Nanobody edits against a recombinase domain-containing protein

The target, a recombinase domain-containing protein from Hyphomicrobiales: MTKKVVSYARAARKTGEGSVVEQIERGKAFAAARGWALVGCFTDAENNDALFKARPGIRSLCAYMDREPVDIVLCDAPSNVSDNGTHVARFLNELGGREIELWSAAMTERVTPHNLPHIDNGTDQAQATRVHFPENDYGIRPAGYGYKLSSANDAAGRRIVGYRVVHPEQAEVIRRIFRQYAAGRSARDIASTLNAEGIEGPDGRPWCEEAIAGNRARGTGILNNTLYVGMRQNADGEFDGYVPALRIVSDELWHRVRQQQANVRRRYSRSW

The starting nanobody binder (both chains numbered sequentially): EVQLVESGGGLVQAGGSLRLSCVASGITKFSFETAWYRQPPGNERDWVATIIGQRTAYADSVKGRFTVSRDNAKNTLYLQMNSLEPEDTATYYCWDWKRNIWGQGTLVTVSS

This is the structural model for those sequences.
Amino acid sequence: MTKKVVSYARAARKTGEGSVVEQIERGKAFAAARGWALVGCFTDAENNDALFKARPGIRSLCAYMDREPVDIVLCDAPSNVSDNGTHVARFLNELGGREIELWSAAMTERVTPHNLPHIDNGTDQAQATRVHFPENDYGIRPAGYGYKLSSANDAAGRRIVGYRVVHPEQAEVIRRIFRQYAAGRSARDIASTLNAEGIEGPDGRPWCEEAIAGNRARGTGILNNTLYVGMRQNADGEFDGYVPALRIVSDELWHRVRQQQANVRRRYSRSW
Amino acid sequence: EVQLVESGGGLVQAGGSLRLSCVASGITKFSFETAWYRQPPGNERDWVATIIGQRTAYADSVKGRFTVSRDNAKNTLYLQMNSLEPEDTATYYCWDWKRNIWGQGTLVTVSS
Repeated sequence: MTKKVVSYARAARKTGEGSVVEQIERGKAFAAARGWALVGCFTDAENNDALFKARPGIRSLCAYMDREPVDIVLCDAPSNVSDNGTHVARFLNELGGREIELWSAAMTERVTPHNLPHIDNGTDQAQATRVHFPENDYGIRPAGYGYKLSSANDAAGRRIVGYRVVHPEQAEVIRRIFRQYAAGRSARDIASTLNAEGIEGPDGRPWCEEAIAGNRARGTGILNNTLYVGMRQNADGEFDGYVPALRIVSDELWHRVRQQQANVRRRYSRSW
Repeated sequence: EVQLVESGGGLVQAGGSLRLSCVASGITKFSFETAWYRQPPGNERDWVATIIGQRTAYADSVKGRFTVSRDNAKNTLYLQMNSLEPEDTATYYCWDWKRNIWGQGTLVTVSS
């Protein structure tokens, strides 16, 4: 059976790299030499700083693969898929879950986890006030309440996004929530007071009890977010680094809230 | 299904030392944040020490005398208590905060 192939090309920011047209033409020749049927071509613009999955070409490619048979995604070089090697590796894994291969005309072979070339997405480590969240992200996650997104340039001058810094105004709201809860106020009463003052909650929505108290097991809610004491967790809930630049609440205030959480069961026991 | 079991309590003279252990079963590891609390006879349960990720914190009354640590290979949380005082007499509990699970407690009695 003839292999059905879609190509992907993306304009590079560096001078001297092949244009989108050149990438497409090399892909056509590569597929023709192998008797493959090139059934679609997807492209993205040179200034592609958005989330990987939000890129128009990537979105169109993924929608096509969900509706039409595809055996191979063909790129010129893996770096044309993304300047971030973590994004390329994750995309390769997702294609594998669909039984779709990634091929590179420049490598003249199928891309695997073992032969994927290193893609240097350098990080400016001199920026101690911001913290990059690169692992396991398939793009830029929202900053989270209390923080705002920031960027830096790599050693090659390319913009890297996904850094976080403290949002000073939201950080003060967080400290207020912690202080009031530690003083015995309910999450419901705190939310009501913040709303009465016109202070917006996460994502611009009104505050509610669940936004403050959340779910401990899932790590949701203002009171449960360990990043506010600088303790970053990965998606599995494991320690992923101490990031003191992102601390918002003191250890003392953190533990006062924990003491209050430990006492909540005794209140219900005494409601007789 | 998940249990925390404290051990290592007992009677000790003032100035002495004890090491408490908290062994978790039914899970492969403690949650990100775990703590020791104590309940003196006739009193409320009070915070003693916390380990969160790789950082530790202590109540003022135990700073410099108590040390909390965790051995992930043994799935065990420790509390090393030195220079014990009669005021340290209490039942000591470990707490897995994320799961909201307490152990049964281990009694420490410090005689003068």

All structures and binding outcomes here are computed predictions, not assay measurements.

The binder's I52, in CDR2, rests against target T226, M231 and W254. Does I52V hurt binding?

Prediction: Yes, badly. Valine reaches only M231, and the binder's E33 loses its salt bridge to target R258. The shorter side chain probably underfills the site. The starting sequence remains the best design so far.

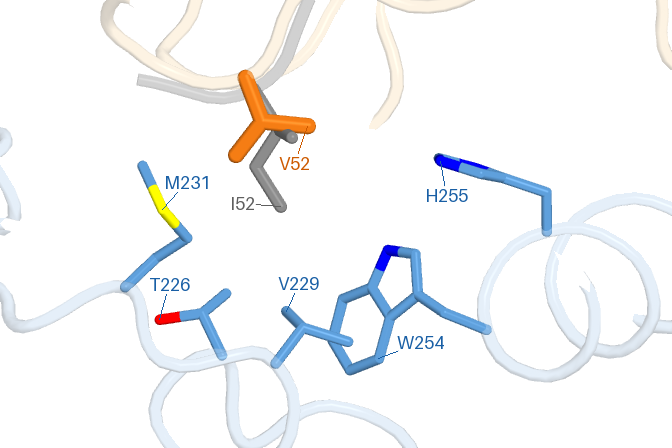
I52V near target T226, M231 and W254, with the old side chain gray, the new one orange and target residues blue. Dashes in these pictures mark polar contacts in a single prediction; the discussion ignores those that don't recur across predictions.

In CDR3, the binder's W95 lies against target Q261 and A262. Would W95E weaken its grip?

Prediction: No, binding should hold steady. Glutamate forms a salt bridge with target R265, which may offset the lost packing. The edit is not kept.

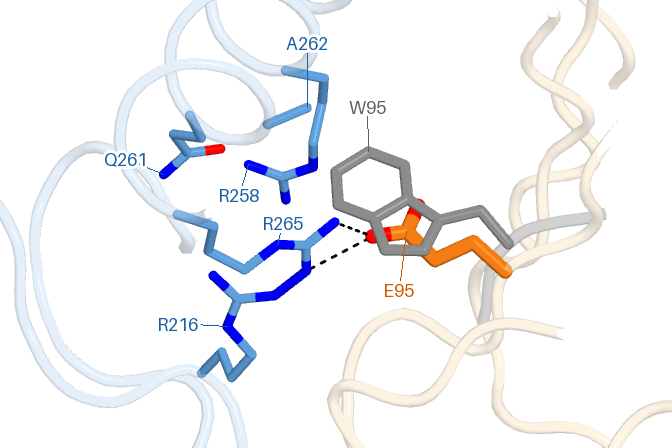
W95E with target Q261, A262 and R265.

The binder's R55, in CDR2, touches target M231 and Y242 and pairs with D251, while W95 meets Q261 and A262. Is R55G+W95M tighter, looser or the same?

Prediction: About the same. Glycine only grazes target M231, and methionine only grazes R216. Neither original side chain seems essential here, although the lost contacts would suggest a cost. Neither edit is kept.

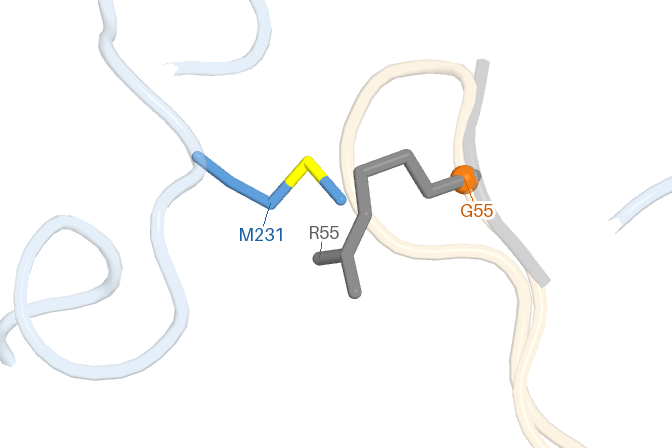
R55G beside target M231.

R55P+N100E replaces that same arginine and the binder's CDR3 asparagine, which hydrogen-bonds to target R216. Would this mutant bind more weakly or more strongly?

Prediction: More weakly, most likely. Proline touches target M231 and glutamate forms salt bridges with R216 and R265, but the binder shifts and its W97 loses a backbone hydrogen bond to R216. Proline's rigidity could be responsible, though the edits cannot be separated. Both are dropped.

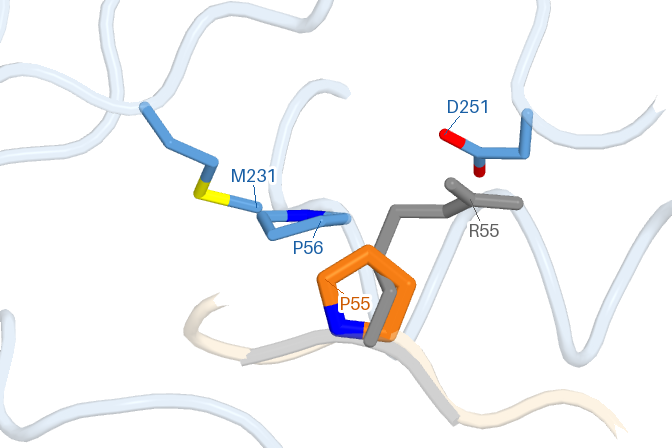
R55P with target M231 and D251.

The binder's F32, in CDR1, nestles among target T226, M231, Q233, E238 and F239, and N100 bonds to R216. Gain, loss or no change from F32L+N100V?

Prediction: A large loss. Leucine no longer reaches target E238, and valine touches R216 and R265 without the hydrogen bond. Losing either the broad ring or the polar amide could explain it. Both edits are discarded.

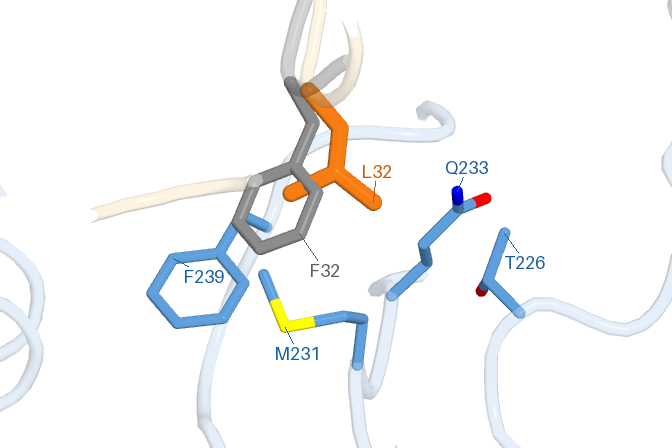
F32L among target T226, M231, Q233 and F239.

K29Y+N100Q replaces the binder's CDR1 lysine, which forms a salt bridge with target E238, and the asparagine bonded to R216. Does it hurt binding?

Prediction: Yes, severely. Tyrosine finds no stable partner, and glutamine touches target R216 without a hydrogen bond. Either missing polar interaction may be to blame. The starting sequence stays.

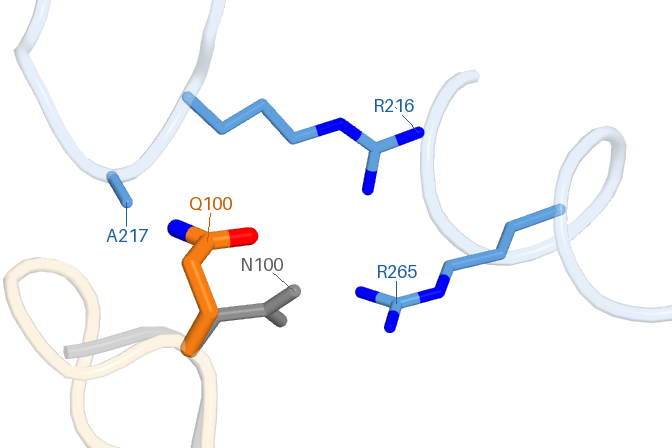
N100Q near target R216, A217 and R265.

In CDR2, the binder's T50 leans on target H255, and I52 on T226, M231 and W254. Would T50V+I52L loosen its hold?

Prediction: Yes, it would weaken binding. Valine still meets target H255, but leucine lies against D251 and W254, leaving T226 and M231. Leucine's different branching may fit poorly, though losing the threonine hydroxyl could also matter. Neither edit is carried forward.

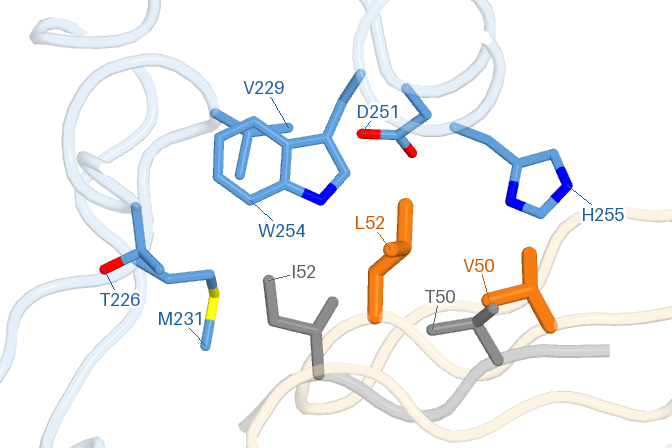
T50V+I52L with target T226, M231, D251, W254 and H255.

The binder's A57, also in CDR2, touches target H255. What is the verdict on A57V: tighter, looser or the same?

Prediction: Much the same. Valine rests on target D251 instead, apparently swapping one modest contact for another. Alanine stays.

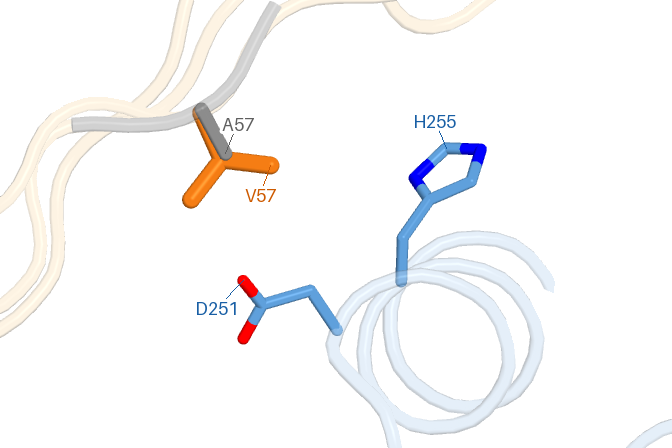
A57V beside target D251 and H255.

The binder's K98, in CDR3, lies against target A217. Would K98I bind more weakly or more strongly than the best design so far?

Prediction: More weakly, most likely. Isoleucine only brushes target R216 and A217, and the binder's E33 loses its salt bridge to R258. A short, branched side chain may lack the reach of lysine. The edit is dropped.

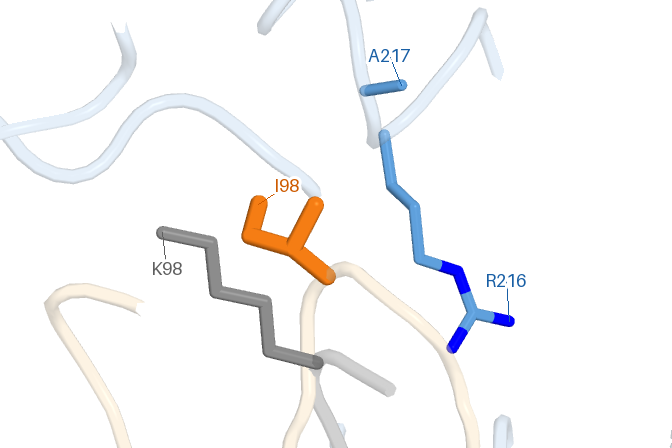
K98I near target R216 and A217.

I52M changes the binder's isoleucine that meets target T226, M231 and W254. Gain, loss or no change?

Prediction: Gain. Methionine keeps those partners and adds target V229, while the binder's framework residues E44 and R45 pick up N263. A longer, flexible side chain probably fills this largely hydrophobic site better than valine, leucine or isoleucine. This mutant becomes the best design so far.

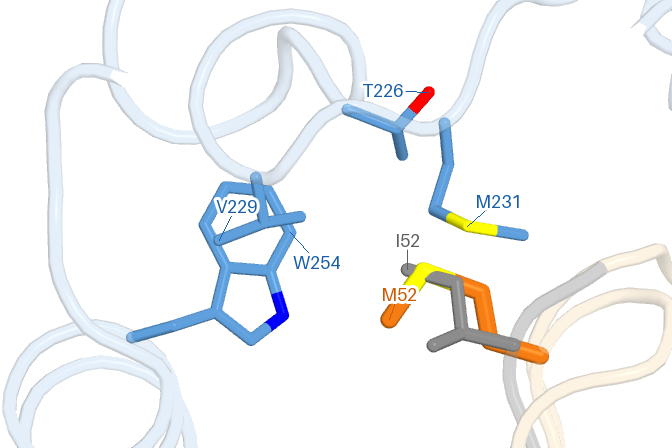
I52M among target T226, V229, M231 and W254.

With I52M in place, R55L replaces the binder's arginine beside target M231, Y242 and D251. Does it hurt binding?

Prediction: Yes, binding suffers. Leucine keeps target M231 and Y242 but cannot pair with D251, and the binder's E44 lets go of N263. The lost salt bridge is an incomplete explanation, since R55G+W95M gave it up with no clear cost. Arginine stays.

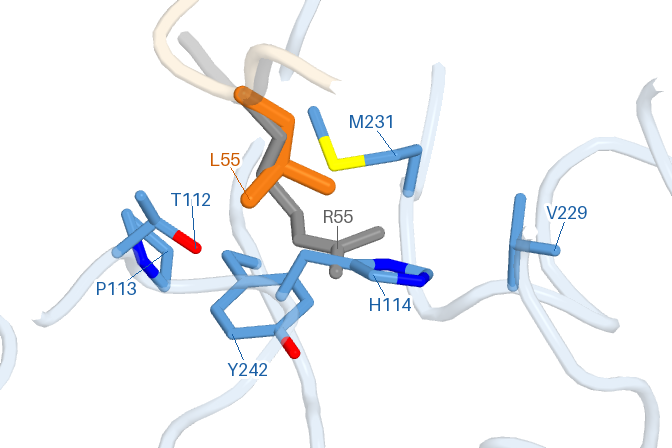
R55L with target M231 and Y242.

A57T alters the binder's alanine that touches target H255. Would it weaken the grip?

Prediction: No, it would improve it. Threonine hydrogen-bonds to target H255. The similarly sized valine brought no gain in the starting design, so the hydroxyl is the likely reason. The best design so far now carries I52M+A57T.

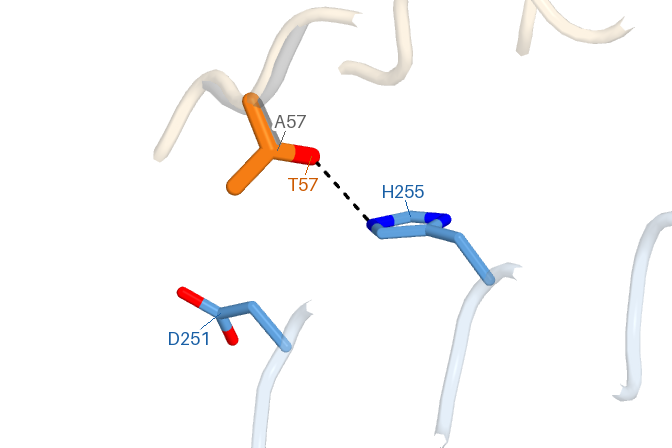
A57T beside target D251 and H255.

The binder's N100 both touches and hydrogen-bonds to target R216. Is N100S tighter, looser or the same?

Prediction: Looser. Serine bonds to target R216 and R265, yet the binder's W97 loses its backbone bond to R216 and W95 leaves Q261. Asparagine may help position CDR3, which would fit the losses in every mutant that replaces it, although only this one changes it alone. The edit is not kept.

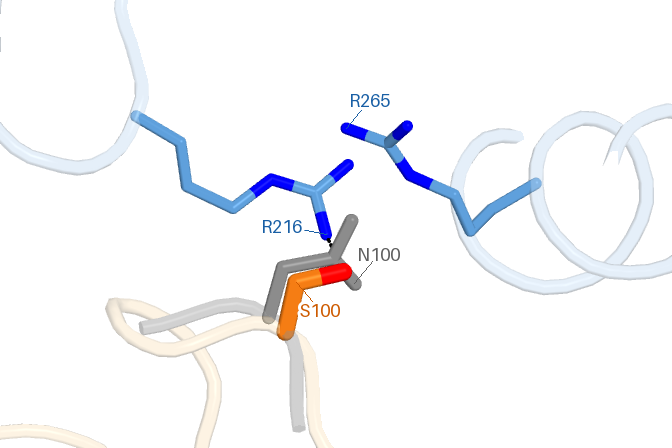
N100S with target R216 and R265.

The binder's T57 bonds to target H255. Its W97, in CDR3, lies against R216, N224 and R258, bonding to Q261 and, through the backbone, to R216. Would T57Y+W97Y bind more weakly or more strongly?

Prediction: More strongly, most likely. Y57 rests on target D251 and H255, and the binder's T50 now bonds to H255, while its R55 loses the D251 salt bridge. Y97 touches target R216, R258 and Q261 and hydrogen-bonds to N224, R258 and Q261. Tyrosine's ring and hydroxyl plausibly suit these polar surroundings, but neither edit can be credited alone. Both are kept.

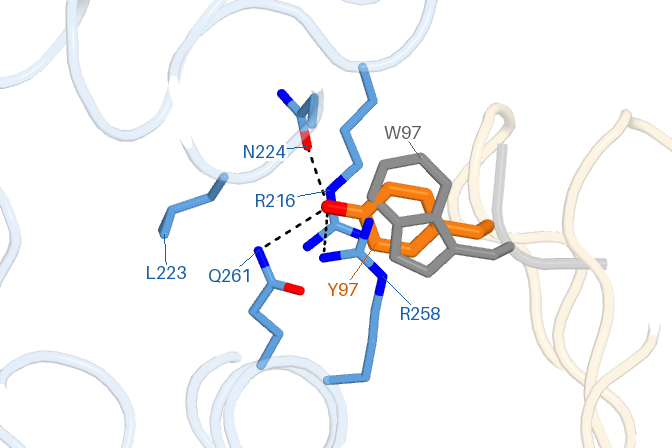
W97Y among target R216, N224, R258 and Q261.

The best design overall carries I52M+A57Y+W97Y and is predicted to bind far better than the start, with a confidently modelled interface: EVQLVESGGGLVQAGGSLRLSCVASGITKFSFETAWYRQPPGNERDWVATIMGQRTYYADSVKGRFTVSRDNAKNTLYLQMNSLEPEDTATYYCWDYKRNIWGQGTLVTVSS

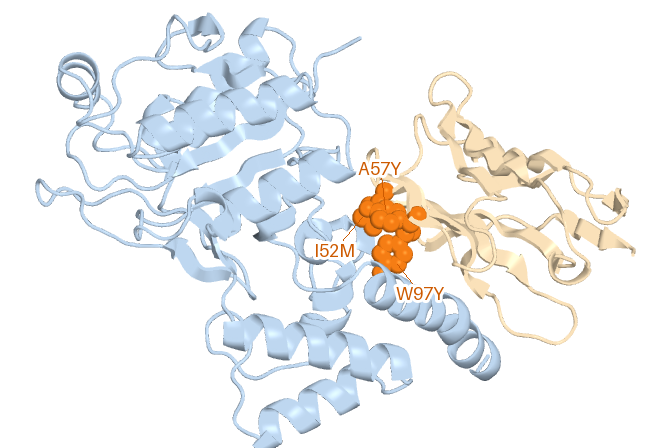
The final complex, with the target pale blue, the binder pale orange and side chains that differ from the start as orange spheres.

Against this target, the predictions favor a long, flexible hydrophobic side chain at binder position 52, where methionine spans target T226, V229, M231 and W254. They favor hydroxyl-bearing residues along the target's polar helical surface: threonine at binder position 57 beside H255 or, better still, tyrosines at both 57 and 97, the latter reaching N224, R258 and Q261.

They also favor keeping the binder's K98 against target A217, N100 against R216, and R55 rather than leucine against M231 and Y242. The binder's F32, K29 and T50 look worth keeping too, though each changes only in a paired mutant. Its E33 is never edited, but several weaker mutants lose its salt bridge to target R258. Binder position 95 appears tolerant. The predictions argue against shortening position 52, placing isoleucine at 98, or assuming that extra bonds to target R265 will improve binding.